Designing a nanobody against a Runella MmcQ/YjbR protein

The target is an MmcQ/YjbR family DNA-binding protein from Runella.

Target sequence: MIDVEQAYTILSGVPTAVEVPHFDKPAYKIRGKIFATFNIENKWVTIKLTPEQQTIWCEDPSFYPVPNKWGQYGWTHVDLNRVKKAAFIGAIETACHNIINKEPNRKRK

Starting nanobody, numbered sequentially along the chain: QVQLVESGGGLVQPGGSLRLSCAASGFSFSDFNALYMGWFRQAPGQGLEAVAAIFAAVGTIYYADSVKGRFTISRDNSKNTLYLQMNSLRAEDTAVYYCAALLFHDDPSRGVQRYWGQGTLVTVSS

This is the structural model for those sequences.
């Protein structure tokens, strides 16, 4: 279980993370890409995973795909009321890792 | 009690090298008590900039674009010490360098906290 203050401290504490508005909730970017959004009211964080990572992480019921086409692209809800601290931290790192090491298209130089 | 102590700063000429150390106590690098450990810097009249970090779970390494290829972050778990090897130093690298860790605690009254060292000054000047 991760409370709202803990989730905020973790998300805003990611090195170089920039909090930006995303509609009516905060989103967190590194290198210009969103790695997470935070729905404070519903107590979930939504992270960008690859579809392969999503399959693995969703074996834990605290993680579940966003219920639309974005879920098919790997966007995954994390239920803050259920998730363990270690799982939350690992998932945040995984989402950040995909951006830091990116990449499907441009790293082949 | 969590404590971070930097050392290794000093005056160096452009193109030179310097190695910073951050000795950690009150937690162990081999535990998953941390989201990351890393280095931040603050130049005179500037804001705080993240320089490099090692994430604890997978070992993801972040570098700022301004230092990529010149700086190397590493850790030695047996010495509980984080390092920053700084090569090809430039005048714009002049700053106070801080070691930082973002830790989570099982104690609810402490929660998740970021810890800072006292800082070590690096001056790059001819």

Every structure and outcome here is a computed prediction, and no binding has been measured.

What happens when the nanobody takes F55W and V112W together? The pair is predicted to weaken binding greatly, so the starting sequence remains the working design. The binder's F55, in CDR2, lies against target V14, P15, E93 and I100, while its V112, in CDR3, meets target Q6, T9 and I10. The model cannot place the mutant reliably. Tryptophan may be too bulky for either site or both.

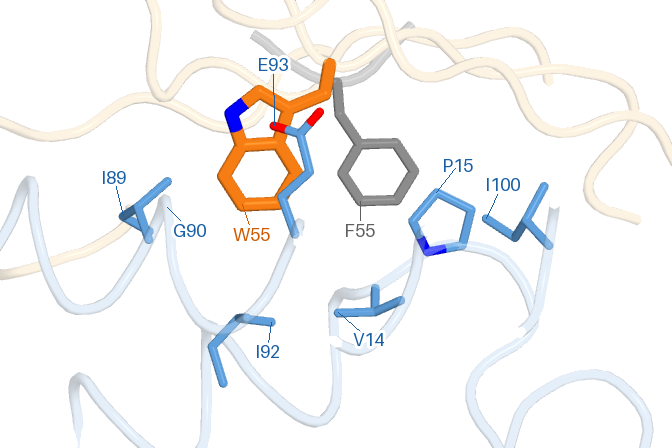
F55W near target V14, P15, E93 and I100, overlaid on the earlier pose, with the old side chain gray, the new one orange and target residues blue. Throughout, dashed lines are the polar contacts of just the one model drawn; the text goes by what most predictions agree on, which may be fewer bonds.

How does F55L fare alone? By the model, this variant is far less likely to bind, and it has no dependable pose. Leucine keeps the position hydrophobic, which suggests that the patch around target V14, P15 and I100 also needs the size and flat shape of the phenyl ring.

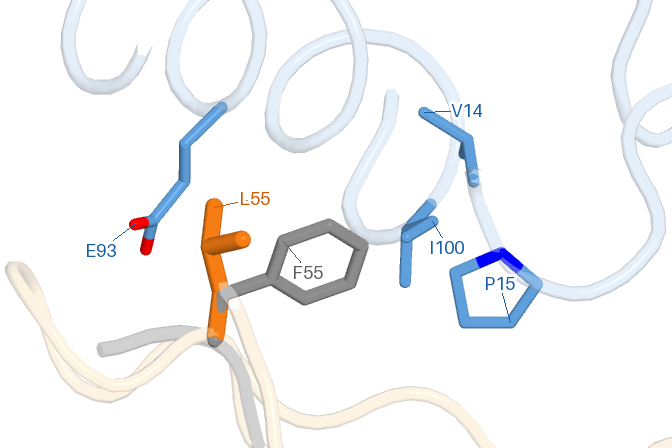
F55L overlaid on the earlier pose, with target V14, P15, E93 and I100.

What do A57N and F104E do? The calculation strongly disfavors them. In the working design, the backbone of A57 hydrogen-bonds to target E93, and F104 in CDR3 rests on target K85 and I89. Glutamate might pair with the lysine but would be a poor partner for the isoleucine. With two mutations and no trustworthy complex, the cause stays uncertain.

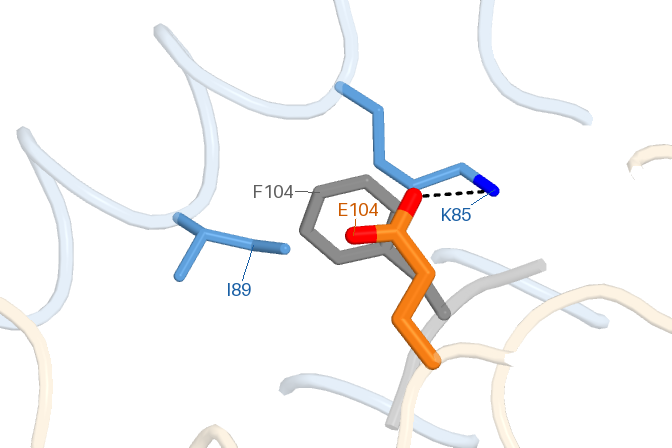
F104E beside target K85 and I89.

Does V112N help or hurt? It is expected to hurt badly. The binder's valine sits against Q6, T9 and I10 on a target helix, and with asparagine there the model finds no clear binding arrangement. The two side chains are similar in size, so the likely problem is a polar amide where nonpolar contact is needed.

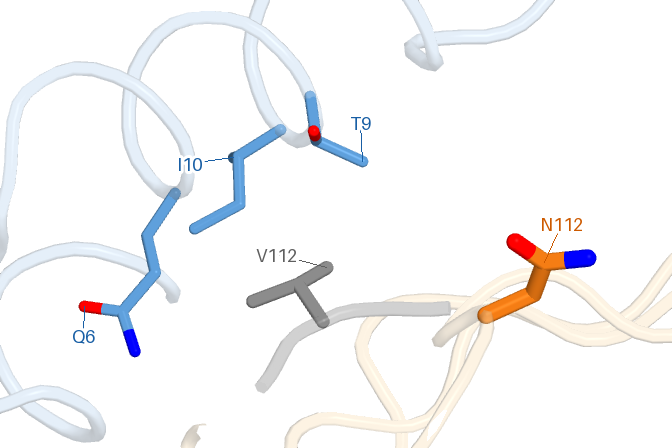
V112N overlaid on the earlier pose, with target Q6, T9 and I10.

What follows from A56I and V58L, both in CDR2? They are predicted to strengthen binding, and both enter the working design. Binder position 56 only grazes target E93 before and after. L58 keeps valine's backbone hydrogen bond and packing with E93 and also reaches target T94. That longer reach plausibly explains the gain, although this round does not separate the mutations.

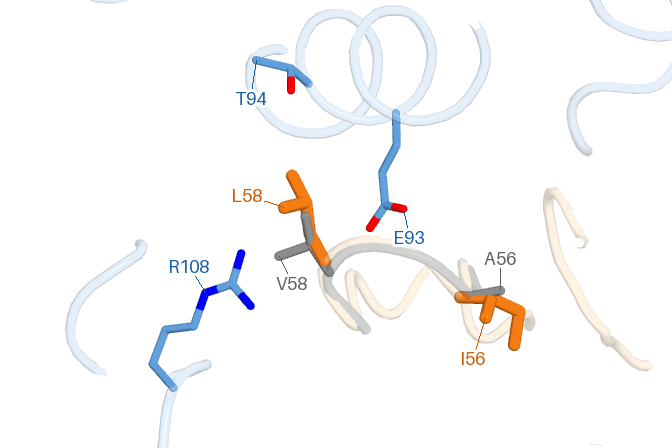
V58L and A56I with target E93 and T94.

How does the working design respond to L35F and A53S? The predicted effect is highly deleterious. Binder L35, in CDR1, touches target I89, and binder A53 touches target P15, but the mutant cannot be positioned with confidence. A larger ring could crowd the first site, and a hydroxyl could be unwelcome against proline at the second.

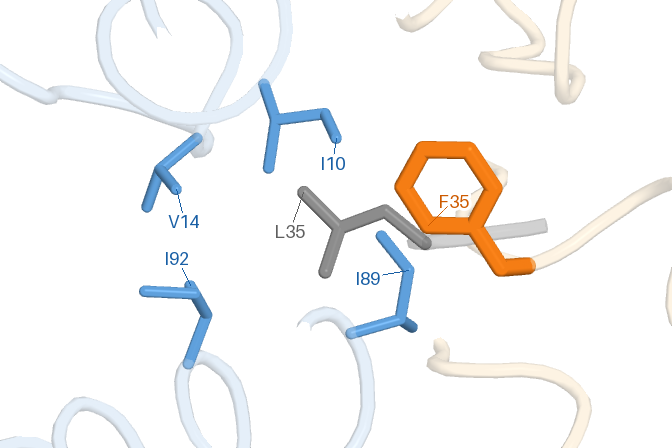
L35F overlaid on the earlier pose, among target I10, V14, I89 and I92.

What if R114D reverses a charge in CDR3? Binding is predicted to weaken sharply. The binder's arginine donates a hydrogen bond to the backbone of target G13, whereas the aspartate variant has no reliable pose. Aspartate cannot donate that bond, but bringing a negative charge near backbone oxygens may matter more than losing the arginine.

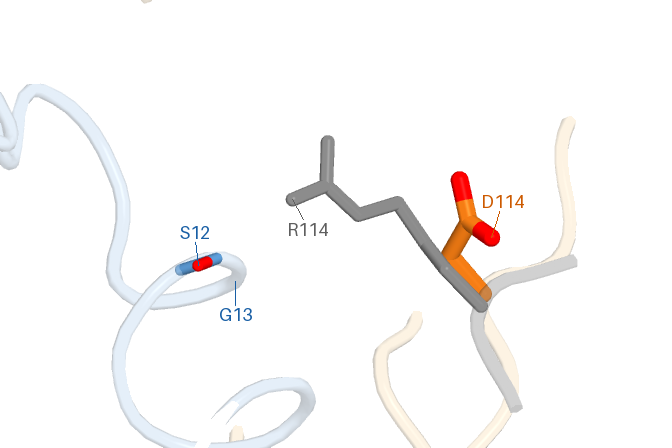
R114D near target S12 and G13.

What is the effect of A57Y? The calculation favors it, and it joins the working design. Alanine offers only a backbone hydrogen bond to target E93. Tyrosine preserves that bond and lays its ring against the target's W57 and G90, while the binder's neighboring L58 gains contact with target H97. Because glycine has no side chain, G90 probably leaves room on the helix for a flat ring.

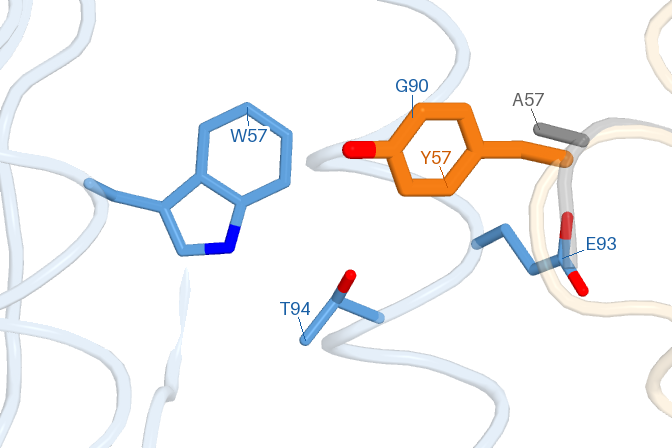
A57Y with target W57, G90, E93 and T94.

Where do Y36R and R114G lead? They make the nanobody much less likely to bind, according to the model, which yields no convincing complex. At this stage binder Y36 leans on target P15, and binder R114 only brushes target S12 and G13. Trading an aromatic partner for proline for a charged one may be costly, though glycine could also loosen CDR3.

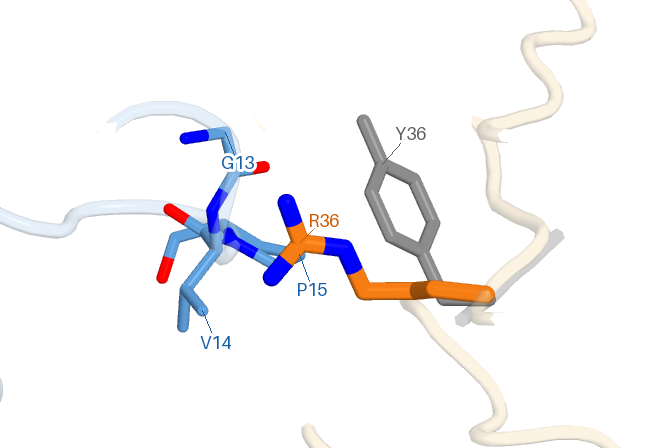
Y36R overlaid on the earlier pose, with target G13, V14 and P15.

How do Y57N and L102G compare with the working design? They are predicted to be severely deleterious. The first removes the ring that meets target W57 and G90, and the second removes the CDR3 side chain covering target G13. The mutant's placement is uncertain, but lost packing at either site is a reasonable explanation.

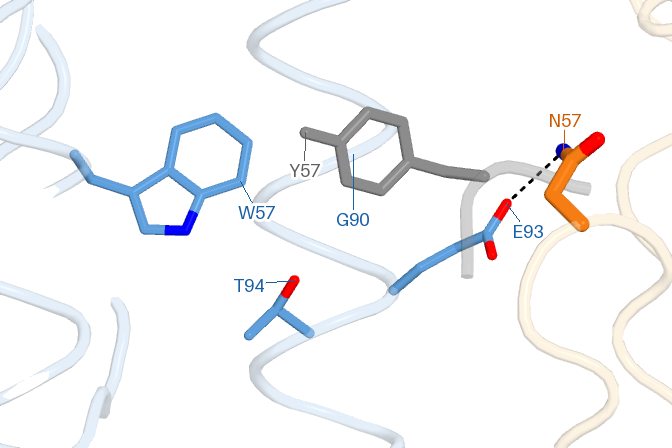
Y57N with target W57, G90, E93 and T94.

What comes of F32G in CDR1? It is predicted to be roughly neutral and is not carried forward. Neither phenylalanine nor glycine at this binder position makes lasting contact with the target, which probably explains why so large a change in size matters so little.

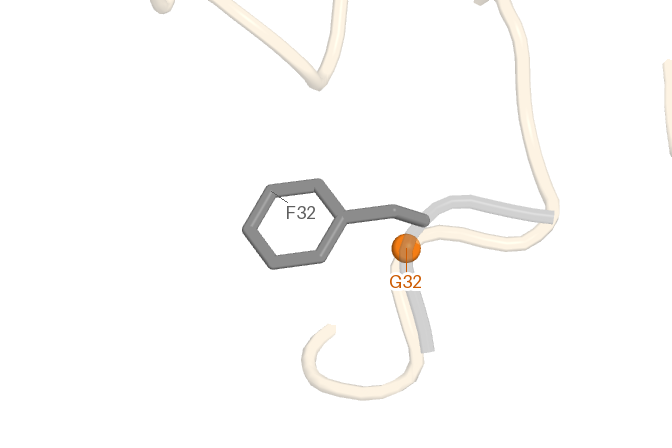
F32G, with no target residue near enough to be drawn.

What about A34Y with Y57H? This pair is expected to hurt. Binder A34 just reaches target I89, and tyrosine there finds no consistent partner. The binder's H57 keeps the backbone bond to target E93 and lies against G90 and E93, but loses contact with the target's W57. The smaller, more polar ring may cover this patch less well, although A34Y could share the blame.

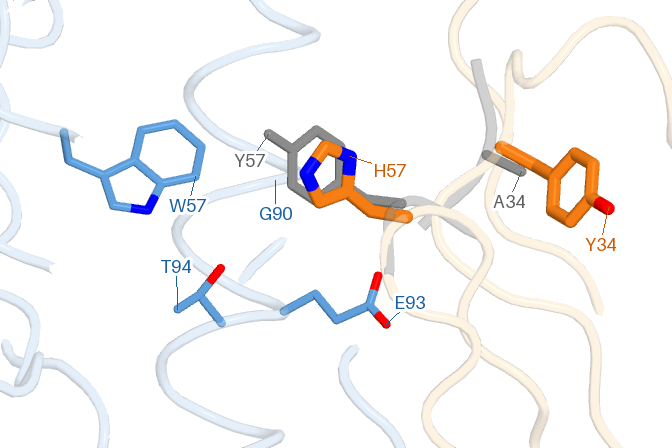
Y57H and A34Y, with target W57, G90, E93 and T94.

What happens when N33E and Y62D add acidic side chains? The variant is heavily disfavored by the calculation and has no well-defined pose. In the working design, N33 hydrogen-bonds to target K85, and Y62 rests against target T16, R31 and I100. Both acids would be near positive target residues, yet any attraction apparently fails to make up for what is removed, perhaps chiefly the broad tyrosine surface.

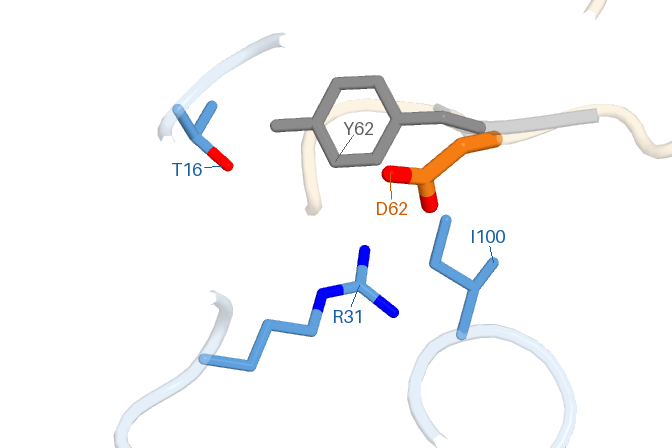
Y62D overlaid on the earlier pose, with target T16, R31 and I100.

How do L35I and F55H fare? A large weakening of binding is predicted, with no credible complex to inspect. Isoleucine reshapes the binder's contact with target I89, and histidine puts a polar ring where phenylalanine meets target V14, P15, E93 and I100. The result fits the sensitivity seen with F55L, but L35I may contribute.

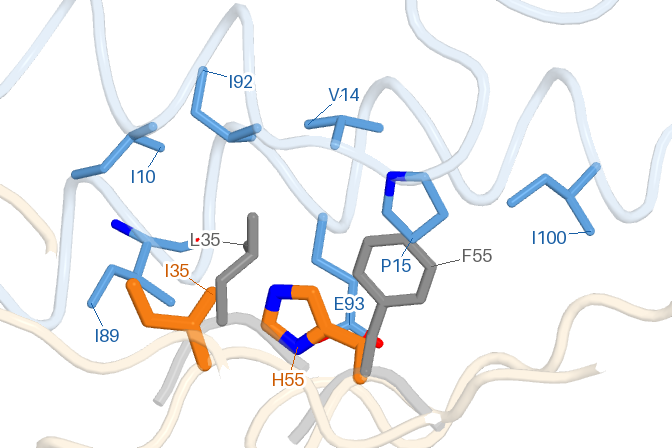
F55H and L35I overlaid on the earlier pose, with target V14, P15, I89, E93 and I100.

What do T60S and L102P bring? By the model, binding becomes far less likely. Binder S60 retains threonine's hydrogen bonds to target E93 and H97 but, lacking the methyl group, loses contact with I100. Binder P102 no longer covers target G13 and may distort CDR3. Although binder Y62 gains contact with target P15, neither that nor the preserved hydrogen bonds appear to compensate.

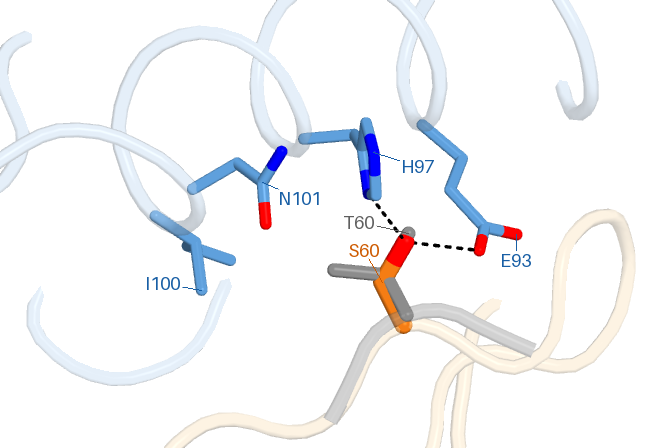
T60S with target E93, H97, I100 and N101.

What is the result of pairing Y36M with Y57P? The pair is expected to hurt a great deal, and the model cannot settle on a pose. The binder gives up one ring against target P15 and another against target W57 and G90. Proline also lacks a backbone amide hydrogen, so it could disrupt the bonding between CDR2 and target E93.

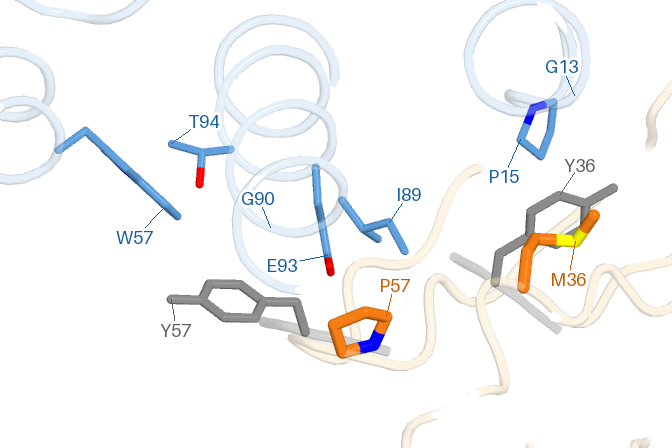
Y57P and Y36M with target G13, P15, W57, G90 and E93.

How does the calculation treat L58Y and F104Q? It disfavors them by a wide margin and gives no reliable complex. Binder L58 fits against target E93, T94 and H97, while binder F104 by now touches target I2, Q6, I10, K85 and I89. Tyrosine may be too large for the first site, or glutamine too polar for the isoleucines of the second.

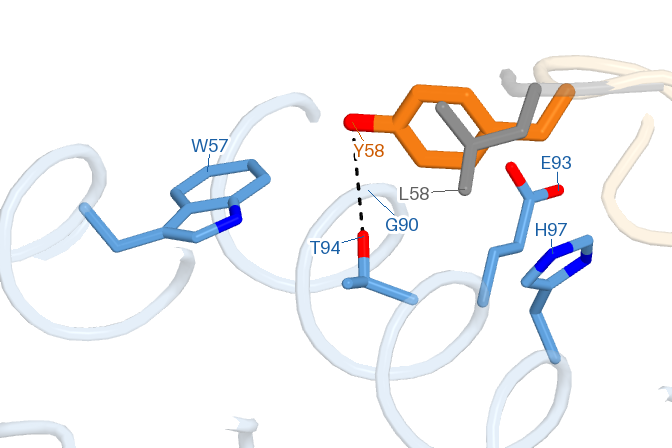
L58Y with target W57, G90, E93, T94 and H97.

What follows from I56S and R114N? They are predicted to be beneficial, and the working design takes both. Serine, like isoleucine, only skims target E93, and asparagine gives up arginine's faint contact with target S12 and G13. Elsewhere, binder Y57 gains packing against target E93. The mutated residues' own contacts do not explain the improvement, and neither mutation can be credited alone.

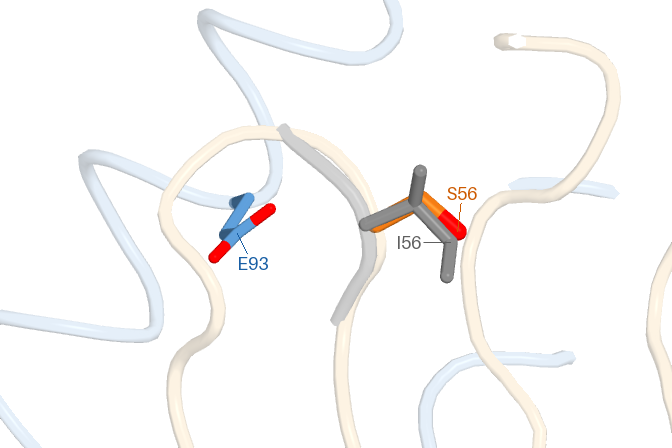
I56S beside target E93.

Does L58H help or hurt? It is predicted to weaken binding, so leucine stays. The binder's histidine keeps the backbone bond and packing with target E93 and forms a hydrogen bond to T94, but loses leucine's packing against T94 and H97. Nonpolar coverage of this helix seems to be worth more than the new polar bond.

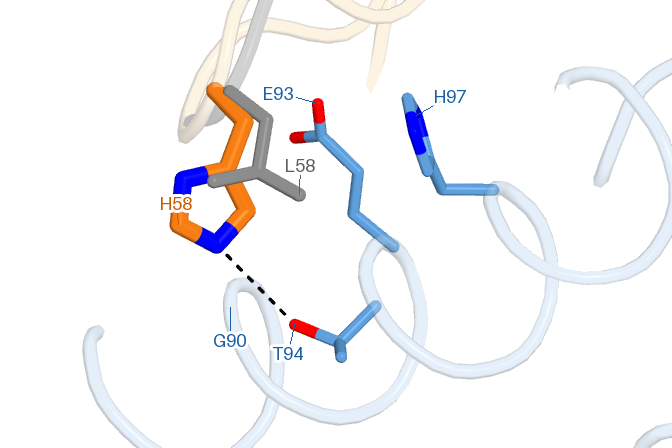
L58H with target G90, E93, T94 and H97.

The best design overall carries A56S, A57Y, V58L and R114N relative to the start. By the model it is far more likely to bind than the starting nanobody, with moderate confidence in the predicted interface.

Its sequence is: QVQLVESGGGLVQPGGSLRLSCAASGFSFSDFNALYMGWFRQAPGQGLEAVAAIFSYLGTIYYADSVKGRFTISRDNSKNTLYLQMNSLRAEDTAVYYCAALLFHDDPSRGVQNYWGQGTLVTVSS

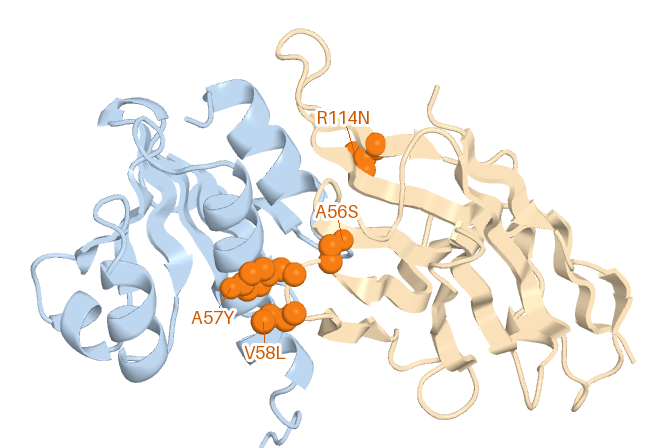
The final complex, with the target pale blue, the binder pale orange and the side chains that differ from the start as orange spheres.

Against this target, the predictions favor a CDR2 whose backbone, from positions 57 through 60, hydrogen-bonds to target E93 while its side chains cover the surrounding surface. Single mutations give the clearest support for phenylalanine at binder position 55 against target V14, P15 and I100, tyrosine at 57 against target W57 and G90, and leucine over histidine at 58 against target T94 and H97. In CDR3 they support nonpolar valine at 112 against target Q6, T9 and I10.

Paired mutations suggest, less firmly, keeping the binder's aromatic Y36, Y62 and F104, its aliphatic L35 and L102, its small A53, and T60, which supplies both a hydroxyl and a methyl group. At the edge of the interface, the predictions accept serine at 56 together with asparagine at 114, and are indifferent to losing the ring at 32. They advise against aspartate at 114, against shrinking or adding polarity to the side chains that pack on the target, and against assuming that extra bulk or a new hydrogen bond will improve a contact that already fits.